# Mutating a nanobody against UPF0250 protein PM1928

The target is UPF0250 protein PM1928: MPQAKLKDLLEFPCAFTFKVVGANRADLIDDVVVVVQKYAKGDYNPRQQLSSKGTYNSVSIDIIAEHIEQVEVLYVELAKIDGVRMVL

The starting nanobody, numbered sequentially rather than by an antibody scheme: ELQLVESGGGLVQAGGSLTVSCAASGRPISTANMAWSRQAPGKERELVAGIDIEGDLFYADTVKGRFTISRDNAKNTLYLQMNSLKPEDTAMYYCAAQAYDLDDPGIIRVYWGQGTQVTVSG

Every structure and result here reflects a computer prediction of the interface, not a laboratory measurement.

## L57V + A96G + R109E

What happens when two binder side chains shrink and a CDR3 charge is reversed?

Result: Computed binding is about unchanged, and the starting design remains the running best. Arg109's salt bridge to target Glu72 gives way to one between Glu109 and target Lys5, possibly an even trade. Leu57 and Ala96 have only marginal contacts to lose, and new contacts elsewhere with target Ser52 and Lys5 bring no net benefit.

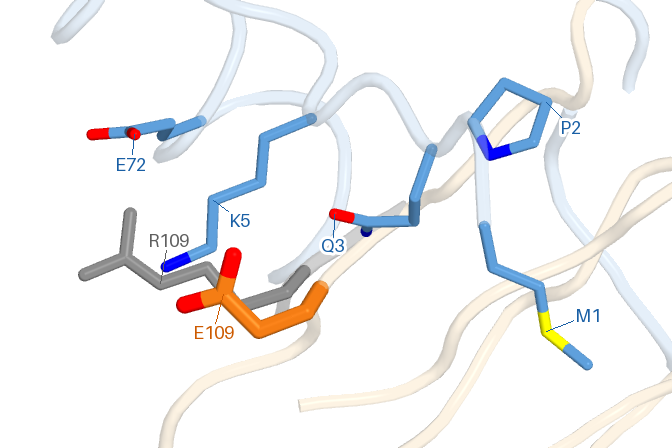
R109E near target Lys5 and Glu72, with the old side chain gray, the new one orange and target residues blue. These views use one predicted model apiece and draw its polar contacts as dashes; a bond that most other predictions lack is treated as absent in the text.

## Y59N + D101Y + V110L

How does the binder fare with Asn59 in CDR2 and Tyr101 and Leu110 in CDR3?

Result: This variant scores below the running best. Of the replaced residues, only Val110 has a steady contact, against target Tyr75. Leucine may fit poorly there, but the variant cannot be placed reliably on the target, so the cause stays open.

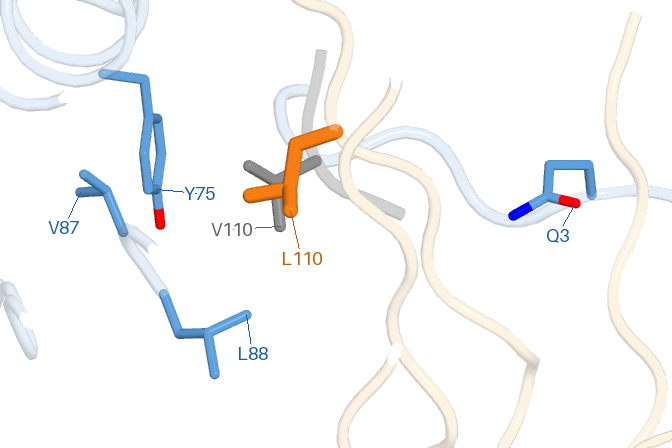
V110L with target Tyr75, Val87 and Leu88.

## N33L + R109K

What follows from a hydrophobic residue at binder position 33 and lysine at 109?

Result: The predicted loss is large. Asn33 hydrogen-bonds to the backbone of target Arg85 and rests against target Met86. Leucine's side chain cannot make that bond, whereas Lys109 keeps the charge that pairs with target Glu72. N33L is therefore the likelier cause, though no dependable structure emerges to check this.

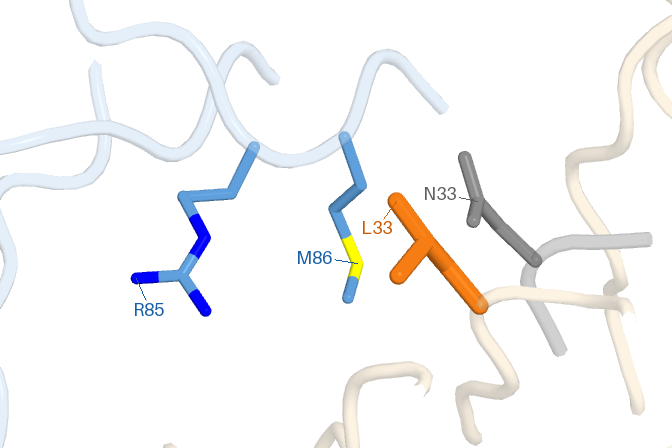
N33L beside target Arg85 and Met86.

## V110L + Y111N

How do these neighboring CDR3 mutations affect the design?

Result: Computed binding goes down sharply, and the binder's placement becomes uncertain. Beforehand, Val110 lies against target Tyr75 and Tyr111 only grazes target Pro2. Both variants containing Leu110 lose ground, suggesting that the site prefers compact valine, although neither tests V110L alone.

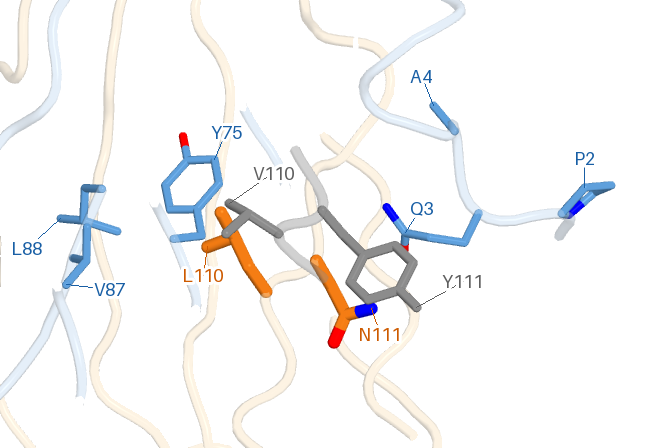
V110L + Y111N with target Pro2, Gln3 and Tyr75.

## D56L + F58L + Y111H

What do two leucines in CDR2 and a histidine in CDR3 do?

Result: The variant scores about level with the running best and is not kept. Asp56's salt bridge to target Arg85 becomes a packing contact from Leu56. Leu58 still meets target Tyr56 but lacks Phe58's reach to target Val21 and Met86, and His111 has no lasting contact. Hydrophobic replacements seem tolerable at 56 and 58.

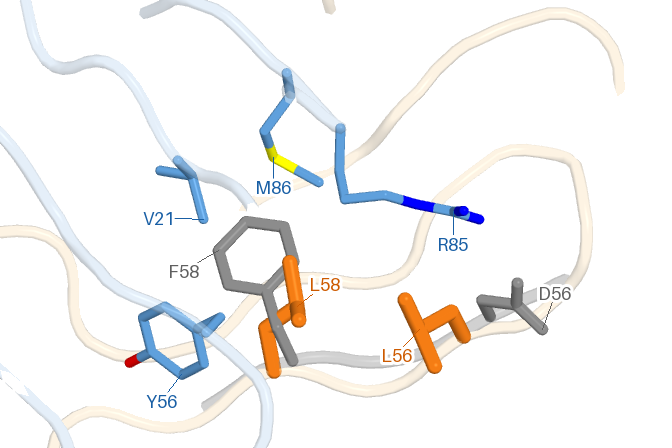
D56L + F58L with target Val21, Tyr56, Arg85 and Met86.

## N33G + F58E

What if binder position 33 loses its side chain and 58 becomes acidic?

Result: The pair is predicted to diminish binding greatly, and no trustworthy complex emerges. Glycine removes the amide that bonds to the backbone of target Arg85. Glutamate puts a charge where Phe58 covers target Val21, Tyr56 and Met86, and burying an unpaired charge is generally costly. Either change could be responsible.

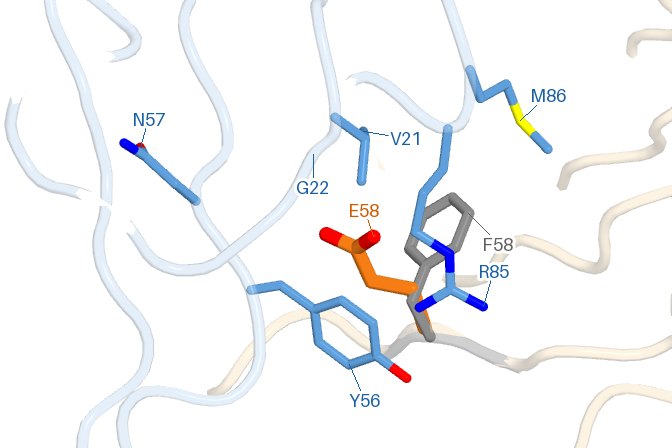
F58E near target Val21, Tyr56 and Met86, with the variant laid onto the earlier design's pose.

## D52F + Y100R

What comes of phenylalanine at binder position 52 and arginine at 100?

Result: Computed binding goes up substantially, making this the new running best. Asp52's salt bridge to target Arg85 is replaced by a ring nestled against target Tyr56, Arg85 and Met86. Position 100 has no steady contact before or after, so Phe52 probably drives the gain by covering nonpolar surface, though it is not tested alone.

Elsewhere, binder Tyr59 and Lys64 engage target Ser52, and binder Ala96 meets target Leu88. Binder Gln98 stops packing against target Val87.

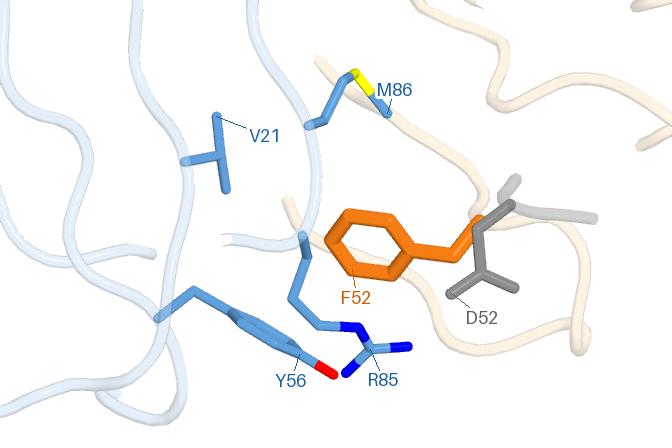
D52F among target Val21, Tyr56, Arg85 and Met86.

## F52W + E54Q + F58S

How does CDR2 respond to a larger ring at 52, a neutral 54 and a small 58?

Result: This is a predicted loss, and the binder shifts on the target. Trp52 reaches target Val21 and keeps Arg85 and Met86, but leaves target Tyr56. Gln54 drops Glu54's salt bridge to target Arg85, while Ser58 loses Phe58's contact with target Val21. Any of these may contribute.

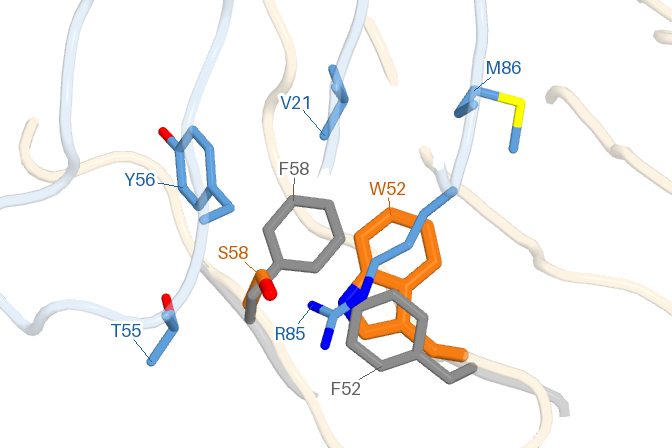
F52W + F58S near target Val21, Tyr56, Arg85 and Met86, with the old binder laid onto the new pose.

## L102I + I108D

What happens when CDR3 takes isoleucine at 102 and aspartate at 108?

Result: Computed binding goes down. Ile108 sits against Tyr75 and Val76 on a target helix, whereas Asp108 merely brushes target Ala79. Position 102 makes no stable contact either way, so lost hydrophobic packing at 108 is the likely explanation.

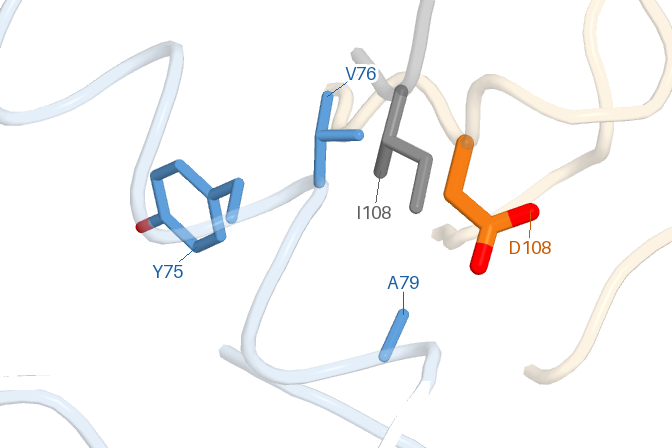
I108D beside target Tyr75, Val76 and Ala79.

## Q98I + I108V

How do isoleucine at binder position 98 and valine at 108 fare?

Result: The variant scores far below the running best, with no reliable bound arrangement. Gln98 touches target Met86 and hydrogen-bonds to the backbone of target Val87, a bond isoleucine's side chain cannot form. Valine at 108 also offers less surface to target Tyr75 and Val76. Both changes may matter.

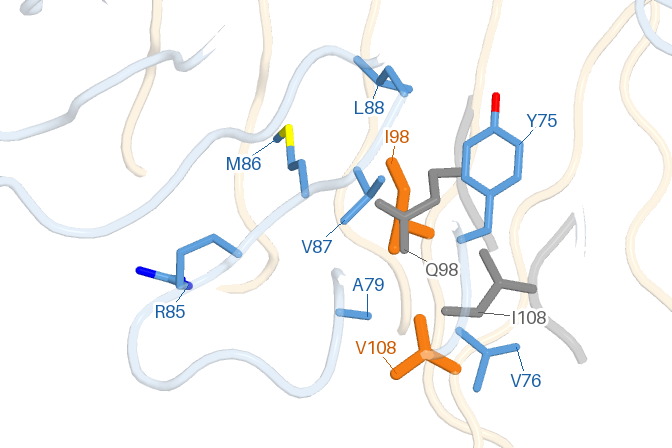
Q98I + I108V with target Tyr75, Val76, Met86 and Val87.

## F52P + D56Y + L57I

What do proline, tyrosine and isoleucine do at these CDR2 positions?

Result: They bring a large predicted loss. Of Phe52's contacts, Pro52 retains only target Met86. The new binder tyrosine leans on target Tyr56 in place of Asp56's hydrogen bond, and position 57 loses its faint contact there. Binder Glu54 also lets go of target Arg85, as do binder Tyr59 and Lys64 of target Ser52, suggesting a wider disturbance of the loop.

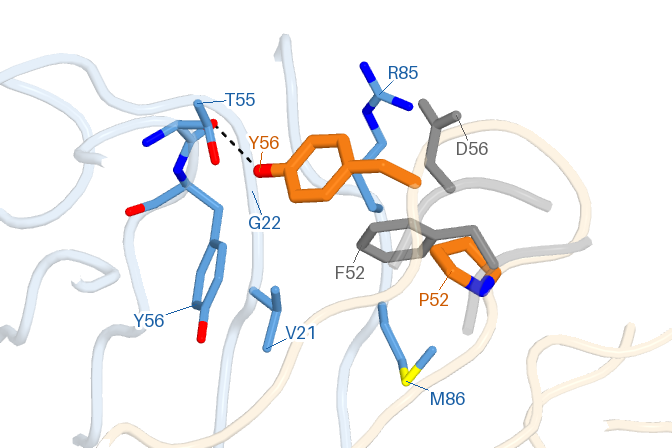
F52P + D56Y with target Val21, Tyr56, Arg85 and Met86.

## E54D + Y59S + R109W

What if binder residues 54 and 59 get smaller while 109 becomes tryptophan?

Result: The combination is predicted to boost binding and becomes the running best. Ser59 keeps Tyr59's backbone-to-backbone hydrogen bond with target Ser52 and adds a bond through its hydroxyl. Asp54 preserves the salt bridge to target Arg85. Trp109 settles against target Pro2, whereas Arg109 only skims target Glu72. These additions may outweigh binder Leu47's lost contact with target Leu88, but no single mutation can be credited.

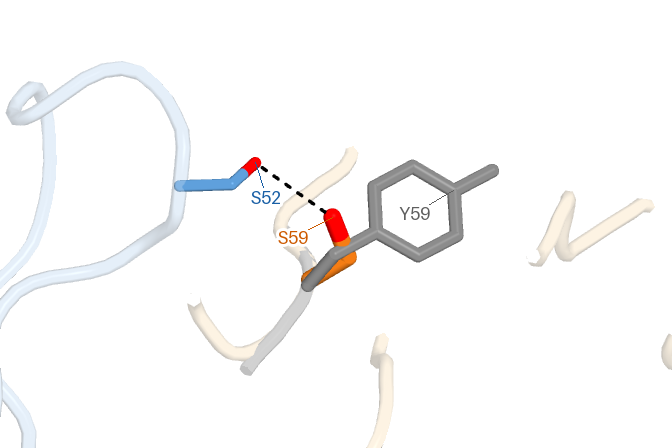
Y59S beside target Ser52.

## F52D + L102I + W109R

What follows when the binder's original Asp52 and Arg109 return alongside Ile102?

Result: Computed binding goes down steeply. Binder Asp52 and Asp56 form salt bridges to target Arg85, and Arg109 pairs with target Glu72, while Ile102 stays uninvolved. These charge pairs apparently cannot replace Phe52's packing, which in the running best spans target Val21, Tyr56, Arg85 and Met86, together with Trp109's contact with target Pro2.

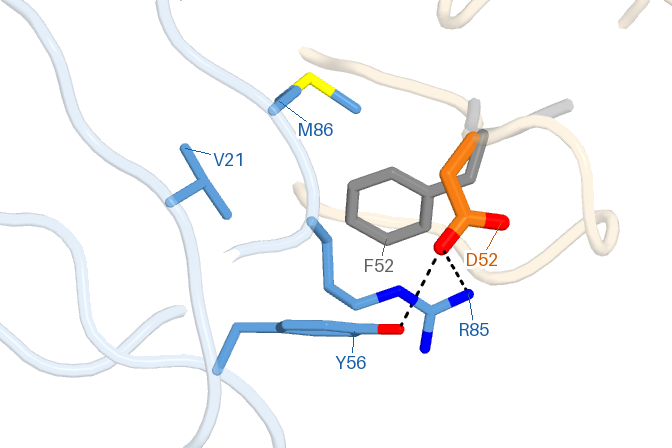
F52D among target Val21, Tyr56, Arg85 and Met86.

## F52Y + F58M + G106R

How does the binder fare with an added hydroxyl at 52, methionine at 58 and arginine at 106?

Result: It scores far below the running best. Tyr52 keeps target Arg85 and Met86 but loses Val21 and Tyr56, and Met58 also loses target Val21. Binder Ser59 gives up its hydrogen bonds to target Ser52, although binder Asp61 gains bonds there. Position 106 remains peripheral, so poorer coverage of the hydrophobic patch is a plausible cause.

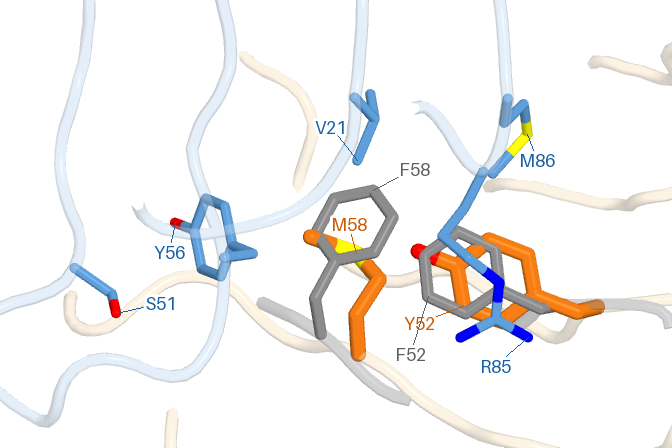
F52Y + F58M with target Val21, Tyr56, Arg85 and Met86.

## F52D + S59Y + W109R

What does restoring three starting residues do?

Result: The predicted loss is large. Asp52 trades the ring's packing for a salt bridge to target Arg85, Tyr59 loses the bonds to target Ser52, and Arg109 leaves target Pro2. Binder Asp54 and Arg100 remain, so they appear insufficient to sustain the earlier predicted gains.

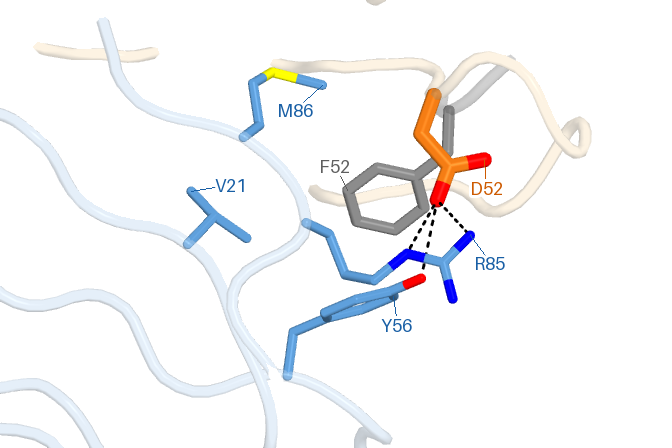
F52D with target Val21, Tyr56, Arg85 and Met86.

## F52D + G106N + W109R

What if Asp52 and Arg109 come with asparagine at binder position 106?

Result: This set is also predicted to diminish binding greatly. Asn106, like glycine, hardly reaches target Val76. Salt bridges to target Arg85 and Glu72 again replace the packing of Phe52 and Trp109, pointing to these shared reversions as the cause.

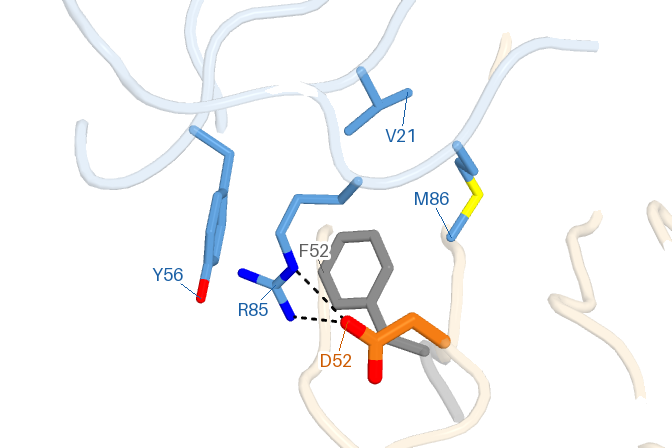
F52D beside target Val21, Tyr56, Arg85 and Met86.

## D54Y + D56V + W109N

What comes of replacing two CDR2 aspartates and putting asparagine at 109?

Result: Computed binding goes far down. The mutations remove the side chains behind Asp54's salt bridge to target Arg85, Asp56's hydrogen bond to target Tyr56 and Trp109's contact with target Pro2. The new complex is too uncertain to show which matters most.

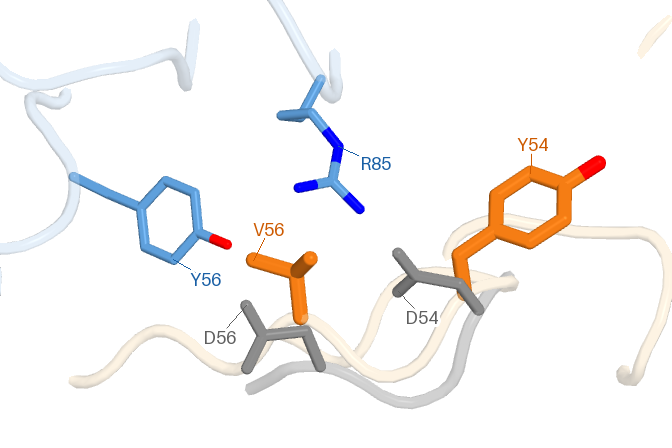
D54Y + D56V near target Tyr56 and Arg85, with the variant laid onto the earlier design's pose.

## The overall best: D52F + E54D + Y59S + Y100R + R109W

This design scores far above the starting nanobody, and its interface is predicted with confidence.

Its sequence: ELQLVESGGGLVQAGGSLTVSCAASGRPISTANMAWSRQAPGKERELVAGIFIDGDLFSADTVKGRFTISRDNAKNTLYLQMNSLKPEDTAMYYCAAQARDLDDPGIIWVYWGQGTQVTVSG

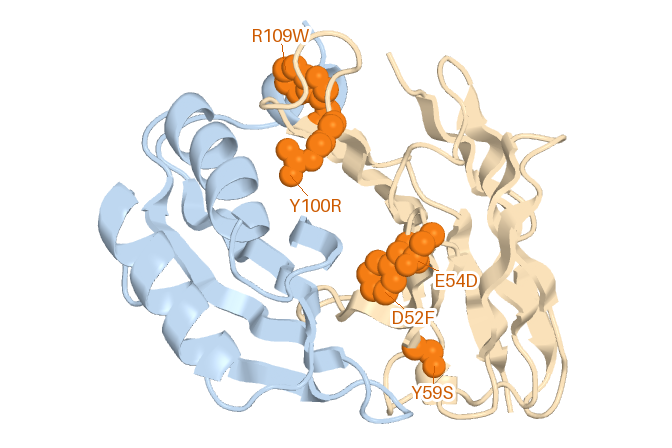
The whole final complex, with the target pale blue, the binder pale orange and side chains that differ from the start as orange spheres.

## What this target wants from a binder

Because mutations always come in groups, these preferences are inferences. The predictions most clearly favor phenylalanine at binder position 52, covering target Val21, Tyr56, Arg85 and Met86. They favor a hydrophobic neighbor at 58, with leucine tolerated in one setting, and an acid at 54 to pair with target Arg85.

Around this core, they favor hydrogen bonds from binder Asn33 and Gln98 to the target backbone, and from Ser59 to target Ser52. In CDR3, Ile108 and Val110 suit the target helix around Tyr75, while Trp109 meets target Pro2. The binder's framework Glu44 pairs with target Lys19 and Arg47, though no variant tests it.

The predictions disfavor variants that put aspartate, proline, tyrosine or tryptophan at binder position 52, acids at 58 or 108, or leucine at 110, and those that remove the amides at 33 or 98. Overall, they favor closely fitting nonpolar side chains over the hydrophobic patch, with salt bridges beside it.